Substitutions in a nanobody against a Methanohalophilus protein

The target is the dinitrogenase iron-molybdenum cofactor biosynthesis protein from Methanohalophilus.

Target sequence: MKICITSKNNTSDSEIETRFGRTPYFIIADTENGEFEAVGNPAAGATGGAGIQAAQEVAKMKADVLITGNVGPNAYEVLSTAGIEVVTTSGVSVKEAIEQYNNGTLGKVSGPTAKAHAGMGRGQGRGGKK

Starting nanobody, numbered sequentially: DVQLQASGGGSVQAGGSLRLSCVASQNVSDFLFHGWYRQVPGSQRERVALIFAGIEHYAGSVEGRFTISRDNAKNSIYLQMNNLKPEDSAVYYCRAGDDGKYWGQGTQVTVSS

Co-folded model of the target and the binder:
């Protein structure tokens, strides 16, 4: 199983990034292969459509699960169509989020968690850098 | 750095059992990843068993025969190998870390017919 986590930095101790589309990093944890990898989000610098582009990147990585904070309706459509389970949390590290998911203590999401315009109220431009 | 020391290998007849141990130089109980791999000469190292965030995973060829476990008080990872077969003969390596970057040096297991 591949778990993708949006993260402010590139380590297991990094705090979850709650903004899906412009997250600085995706953390990929492959539970069957024992792999843990941090990948820069190419959508963080997108001039528009960062949520959709980020969702496409998650699908391209063949993630089974996405752990994040908020997902807009267009990004959720891409993730849902790709069969990716979306789970939300905040205020925890990547490591804590993975542990909470495996314990079954994270809330599952059956739809977008951000209003269309409110979820896109981050404006045009680049995401945070390290 | 974390150092991992694997031991418990040896020679055993088919159908026999062995228990591998991997002792860490410091506390590894909070790591996300703990695993065992094996390698036959001329082949790539293959995954045998792992614990990732508390979930156990096994290669299909060893499922039902091998059990991975931890003793956090002893900073140790174990592999109980039952009903051993000649195809289980390999060098066994332990692995650990939140990103799985620490490796042991390996211990030889030889299973004879």
């Amino acid at each position: 199983m591949k778990i993708c986590i949006t993260s402010k930095n590139n380590t297991s101790d990094s705090e979850i990034e709650t903004r899906f589309g412009r997250t600085p990093y995706f953390i990929i944890a492959d539970t069957e292969n024992g792999e843990f990898e941090a990948v820069g989000n190419p959508a963080a610098g997108a001039t528009g459509g960062a949520g959709i582009q980020a969702a496409q990147e998650v699908a391209k990585m063949k993630a089974d699960v996405l752990i994040t904070g908020n997902v807009g309706p267009n990004a959720y459509e891409v993730l849902s169509t790709a069969g990716i389970e979306v789970v939300t949390t905040s205020g925890v590290s990547v490591k804590e989020a993975i542990e909470q998911y495996n314990n079954g203590t994270l809330g599952k999401v059956s739809g977008p968690t951000a209003k269309a315009h409110a979820g896109m109220g981050r404006g045009q431009g680049r995401g945070g850098k390290k | 750095d974390v150092q991992l020391q694997a031991s418990g290998g040896g020679s055993v007849q088919a159908g026999g059992s062995l228990r591998l141990s991997c002792v860490a130089s410091q506390n590894v109980s909070d790591f996300l990843f703990h695993g065992w791999y094996r390698q036959v000469p001329g082949s790539q190292r293959e995954r045998v068993a792992l614990i990732f965030a508390g979930i156990e995973h096994y290669a299909g060829s060893v499922e039902g025969r091998f059990t991975i476990s931890r003793d956090n008080a002893k900073n140790s990872i174990y592999l109980q190998m039952n009903n051993l077969k000649p195809e289980d003969s390999a060098v066994y390596y332990c692995r650990a870390g939140d990103d799985g970057k620490y490796w042991g040096q390996g211990t030889q297991v030889t299973v004879s017919s």

Every structure and ranking here comes from computed predictions of the interface, and none from measurement.

1. How does L32V/G54N/H57Y, spanning CDR1 and CDR2, compare with the starting nanobody? Result: The mutant ranks lower, so the start remains the running best. Binder Leu32 originally rests against target Lys95, Ile98 and Glu99, and binder His57 against target Thr31 and Glu32, while Gly54 of the binder has no steady partner. The mutant cannot be placed reliably on the target, so there are no new contacts to show which substitution is responsible.

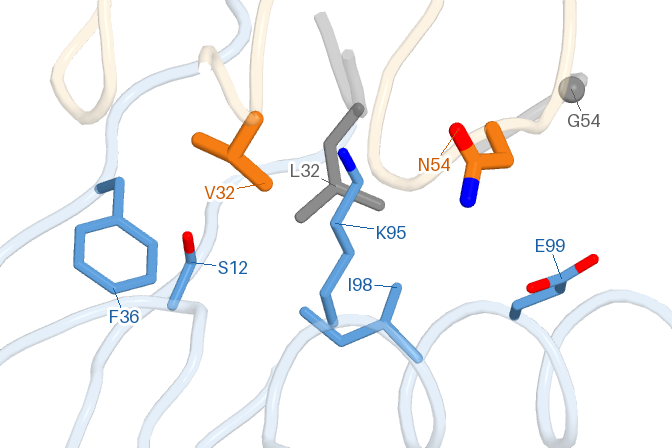
L32V and G54N near target Lys95, Ile98 and Glu99, with old side chains gray, new ones orange and target residues blue. Only one of the repeated predictions is pictured each time, with dashes for its possible hydrogen bonds; the description keeps to bonds found in a majority of the models.

2. What if L32V comes with different partners, as L32V/F33I/D99N? Result: This mutant is inferior by the score. It shrinks two hydrophobic binder residues, including Phe33 beside target Gly34, and neutralizes binder Asp99 beside target Phe36. Lost nonpolar contact is a possible cause, but the modelled complex is too uncertain to tell.

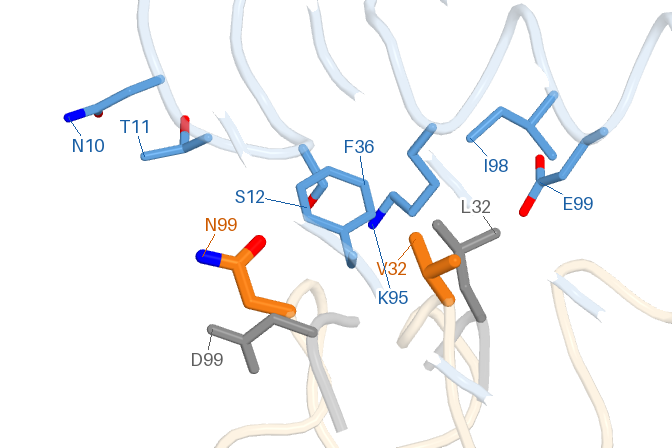
L32V and D99N, shown with target Ser12, Phe36, Lys95 and Ile98.

3. How does a more polar CDR2, L50K/F52Q/H57N, fare? Result: It ranks lower than the start. In the running best, binder Leu50 meets target Asn33, binder Phe52 covers target Ala29 and Thr31, and binder His57 also lies against that threonine. Polar replacements may cover this patch less well, although no dependable arrangement emerges to confirm it.

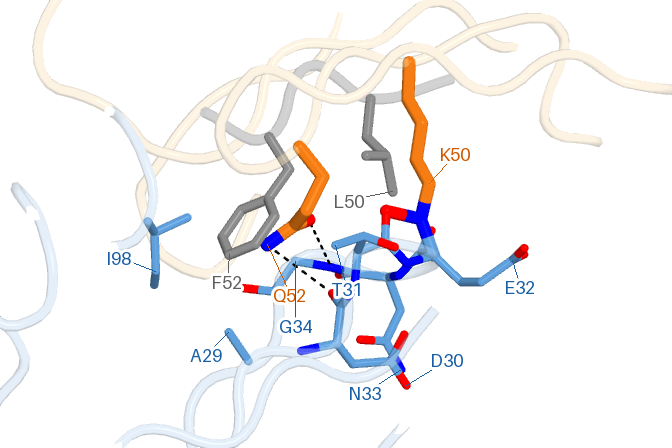
F52Q and L50K beside the target stretch from Ala29 to Gly34.

4. What comes of D30L/F33L/D99I, which puts aliphatic side chains in CDR1 and CDR3? Result: By the score, it is inferior. The original binder residues supply a backbone hydrogen bond from position 30 to target Lys95, along with contacts to target Gly34 and Phe36. The mutant's position on the target is unresolved, so the fate of those contacts is unknown.

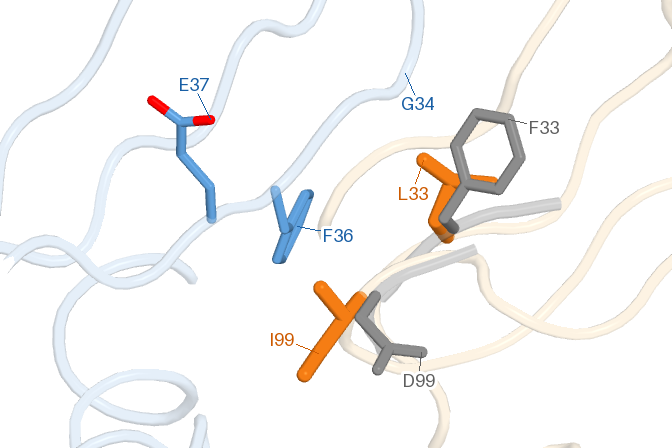
F33L and D99I with target Gly34, Phe36 and Glu37.

5. Where does D30R/I55L/D99T, with a substitution in each loop, land? Result: It ranks lower, and the start is kept. Binder Ile55 had leaned on target Asn102, and binder Asp99 on target Phe36. An arginine at binder position 30 might be repelled by target Lys95, but without a trustworthy model of the complex that is conjecture.

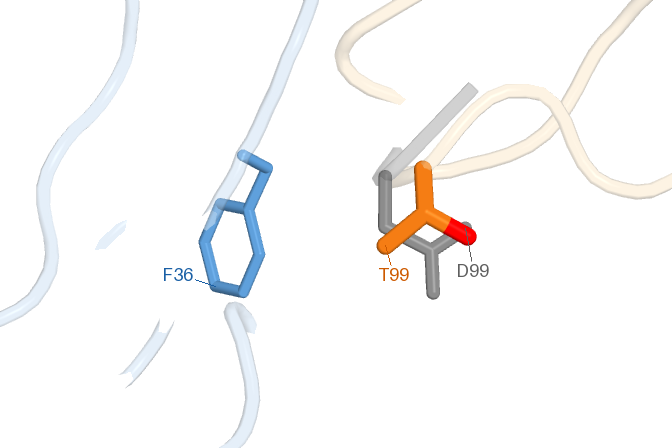
D99T next to target Phe36.

6. What does F33I/I55K/D99N do? Result: The mutant ranks far higher and becomes the running best. Binder Ile33 only grazes target Gly34 and Phe36, while binder Lys55 and Asn99 keep their predecessors' contacts with target Asn102 and Phe36. Elsewhere, binder Phe52 gains a backbone hydrogen bond to target Asn102, binder Ala53 reaches target Ile98, and binder Leu32 exchanges target Glu99 for Phe36. This resettling may explain the gain. Mutant 2 shares F33I/D99N, so the effect of that pair seems to depend on binder positions 32 and 55.

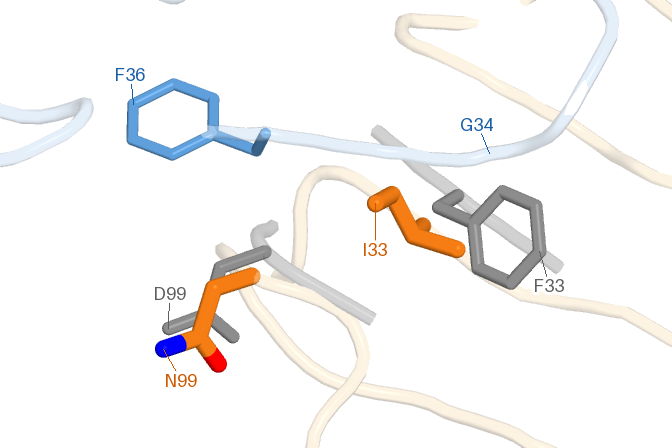
F33I and D99N beside target Gly34 and Phe36.

7. On this background, what follows from G54N/H57Y/G97T, which replaces two glycines? Result: It is superior by the score and is carried forward. Where glycine had no steady contact, binder Asn54 lies against target Glu99 and hydrogen-bonds to target Asn102 and Asn103. An amide can both donate and accept hydrogen bonds, which plausibly suits these helix asparagines. Binder Tyr57 keeps the contact with target Thr31, and binder Thr97 brushes target Gly34 and Phe36. No substitution is isolated here, and G54N/H57Y also appeared in the lower-ranked mutant 1.

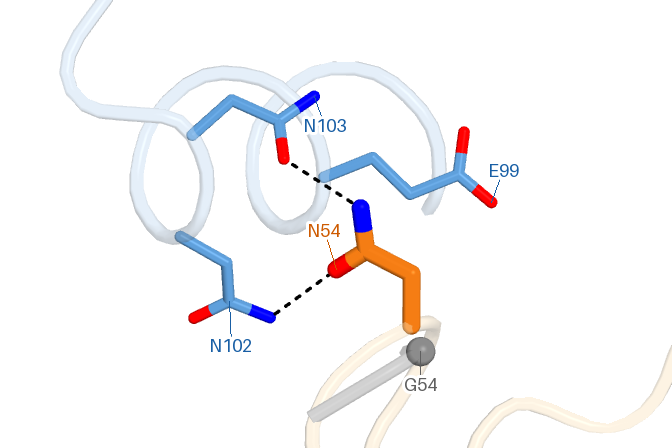
G54N with target Glu99, Asn102 and Asn103.

8. How does CDR1 respond to F31W/L32I? Result: The mutant ranks far lower. Binder Trp31, like the phenylalanine before it, hardly reaches target Lys95. Binder Ile32 keeps target Phe36 and Lys95 but trades Ile98 for Ser12, and binder Phe52 loses target Ile3. Added bulk and altered branching may unsettle the loop.

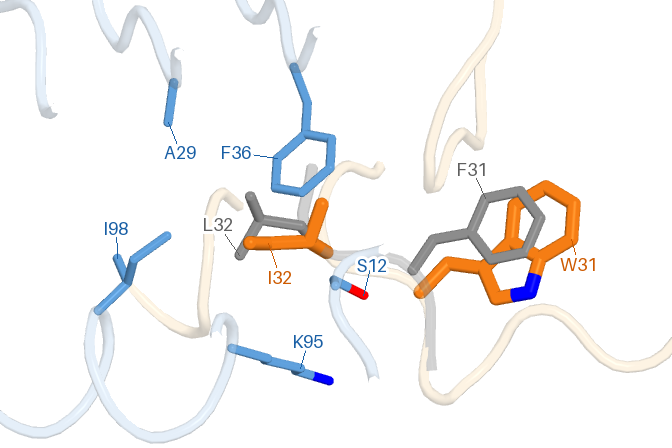
L32I and F31W near target Ser12, Phe36, Lys95 and Ile98.

9. And if L32I is paired with a CDR2 substitution, as L32I/L50E? Result: The two designs rank about level, and the running best stays. Binder Ile32 again trades target Ile98 for Ser12, while binder Glu50 only skims target Gly34, where leucine met both Thr31 and Gly34. This points toward F31W as the liability in mutant 8, unless L50E is compensating here.

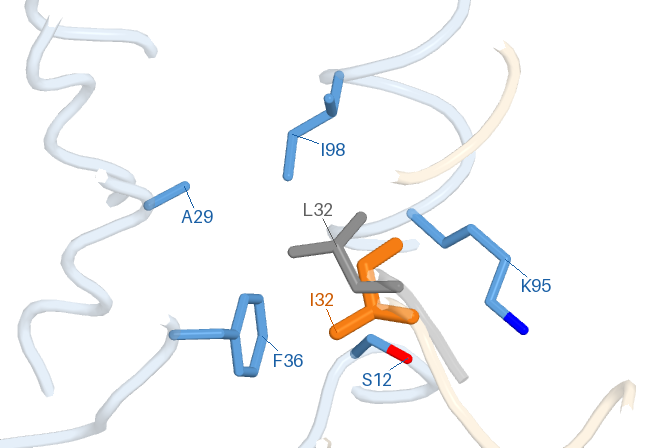
L32I among target Ser12, Ala29, Phe36, Lys95 and Ile98.

10. What happens when two asparagines are exchanged in N54T/N99D? Result: This design is far inferior by the score. Binder Thr54 still touches target Glu99 but lacks the hydrogen bonds to target Asn102 and Asn103, perhaps because its polar group has less reach. Binder Asp99 stays against target Phe36 but loses the asparagine's bond to the backbone of target Asn10. Either loss could contribute.

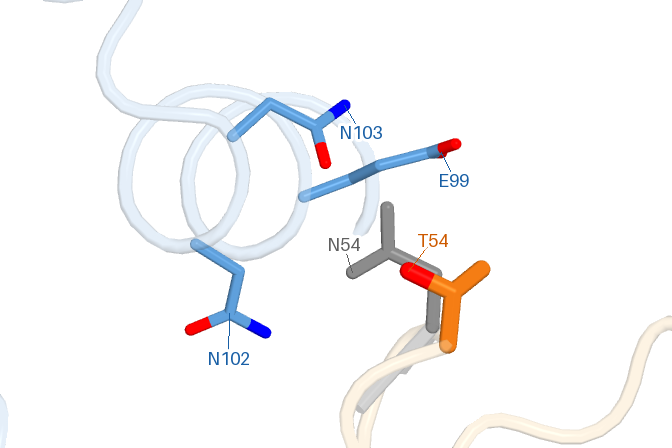
N54T beside target Glu99, Asn102 and Asn103.

11. What is the effect of redistributing hydrophobic bulk with L32V/F52L/A53V? Result: The mutant ranks higher and takes over as the running best. Binder Val32 retains only target Phe36, but binder Val53 spans target Lys95, Ile98 and Glu99, where alanine met Ile98 alone. Binder Leu52 gives up target Ile3 and Thr31 while keeping Ala29, Ile98 and the backbone bond to Asn102. The new Val53 may cover helix surface that binder position 32 vacates, a compensation absent from mutants 1 and 2.

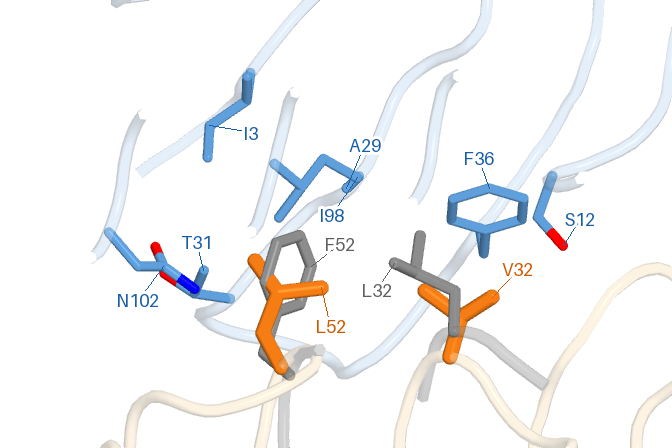
F52L and L32V with target Ala29, Phe36, Ile98 and Asn102.

12. What about I33F/H34T, which returns position 33 to its starting residue? Result: It is superior by the score, and both substitutions are kept. Binder Ile33 rested only on target Gly34, whereas Phe33 lies across target Ala29, Asp30, Thr31, Gly34, Glu35 and Phe36, a strand surface suited to a flat ring. The same phenylalanine reached only Gly34 at the start, so the smaller binder Leu52, which now releases target Ala29, may have made room. Binder Thr34 has no steady target contact, though it could help indirectly.

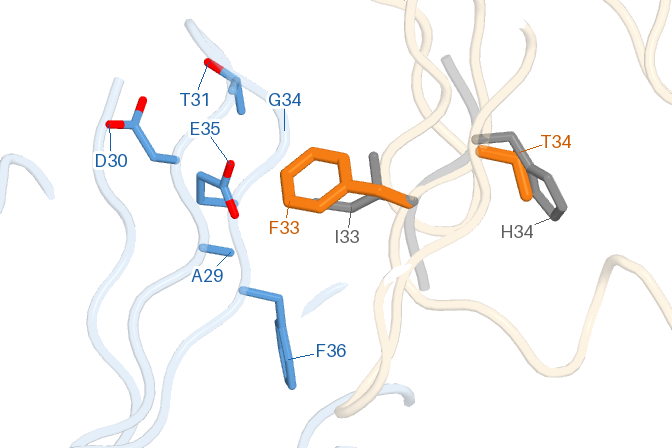
I33F and H34T, shown with target Ala29 to Thr31 and Gly34 to Phe36.

13. How does F33G/D98H/K101I, in CDR1 and CDR3, compare? Result: It ranks far lower. Binder Gly33 keeps none of the ring's contacts, and binder Ile101 cannot form the lysine's salt bridge to target Glu35. Binder His98 stays peripheral, as the aspartate was. The missing ring and charge pair are the likely costs, in unknown proportion.

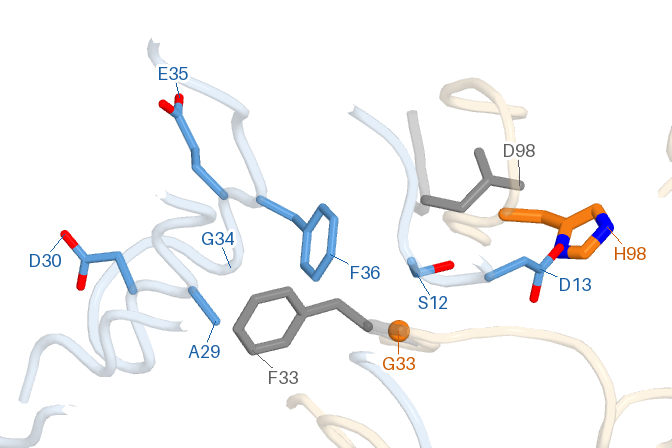
F33G and D98H near target Ser12, Asp13, Gly34, Glu35 and Phe36.

14. Where does F31L/Y57L/D98Q place, with two aromatics turned to leucine? Result: By the score, it is far inferior. Binder Leu31 loses a faint contact with target Lys95, binder Leu57 still meets target Thr31, and binder Gln98 remains marginal. These small changes do not explain the drop. It may be indirect, since binder Asp30 and Asn99 lose their hydrogen bonds to target Lys95 and Ser12.

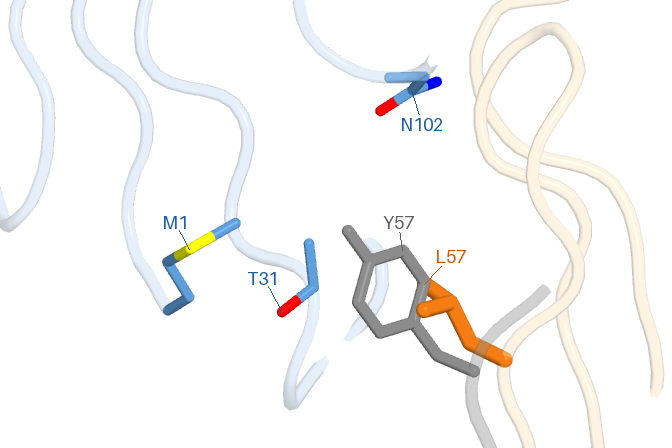
Y57L with target Met1, Thr31 and Asn102.

15. What does L50H/N54Y/K101S bring to CDR2 and CDR3? Result: The mutant ranks far lower, leaving the running best unchanged. Binder Leu50 made only light contact, but binder Asn54 bonded to target Asn102 and Asn103, and binder Lys101 paired with target Glu35. Removing those polar partners may be costly, though the mutant's placement is too doubtful to check.

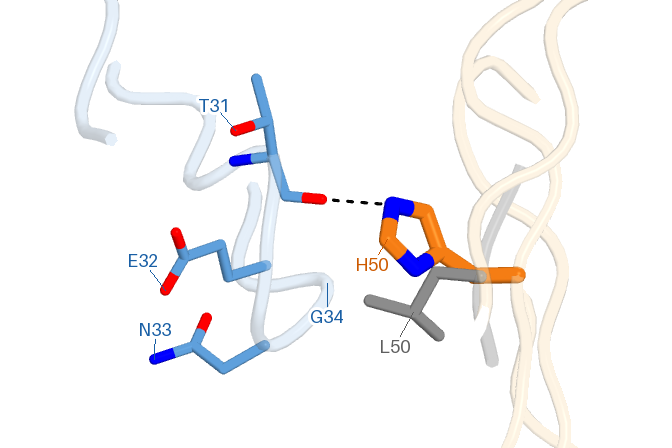
L50H beside target Thr31, Glu32, Asn33 and Gly34.

The best design overall is mutant 12, which ranks far higher than the start and has a confidently predicted interface. It carries L32V/H34T/F52L/A53V/G54N/I55K/H57Y/G97T/D99N.

Final sequence: DVQLQASGGGSVQAGGSLRLSCVASQNVSDFVFTGWYRQVPGSQRERVALILVNKEYYAGSVEGRFTISRDNAKNSIYLQMNNLKPEDSAVYYCRATDNGKYWGQGTQVTVSS

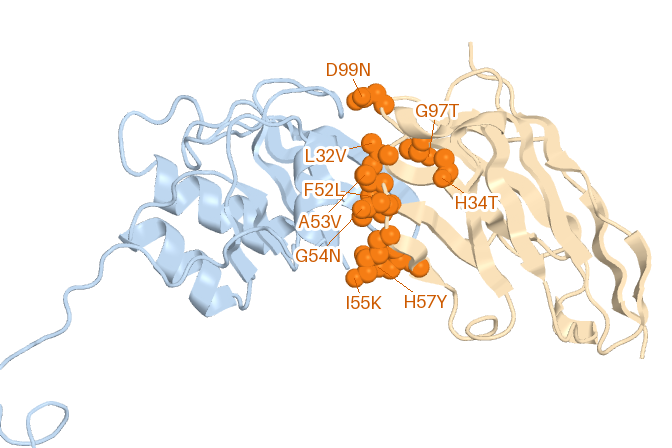
The whole final complex, with the target pale blue, the binder pale orange and the side chains that differ from the start as orange spheres.

What, then, does this target want from a binder? The predictions favor a hydrophobic centre. On the binder, that means an aromatic ring at 33 across the target strands from Ala29 to Phe36, a compact aliphatic residue at 32 against target Phe36, and aliphatic residues at 52 and 53 against the target helix around Ile98. Their sizes appear interdependent and are best chosen together.

Around that centre, the predictions favor matched polar partners: binder Asn54 for target Asn102 and Asn103, and binder Asn99 for the target loop from Asn10 to Ser12. Binder Arg95 and Lys101 offer positive charge to target Glu35, as binder Arg47 does to target Glu32, and the binder backbone at 29 and 30 bonds to target Lys95.

In the binder, the predictions argue against glycine at 33, threonine or tyrosine at 54, aspartate at 99, an uncharged residue at 101, and replacing Phe31 or the ring at 57. Each of these warnings comes from substitutions made in combination, so none is established on its own.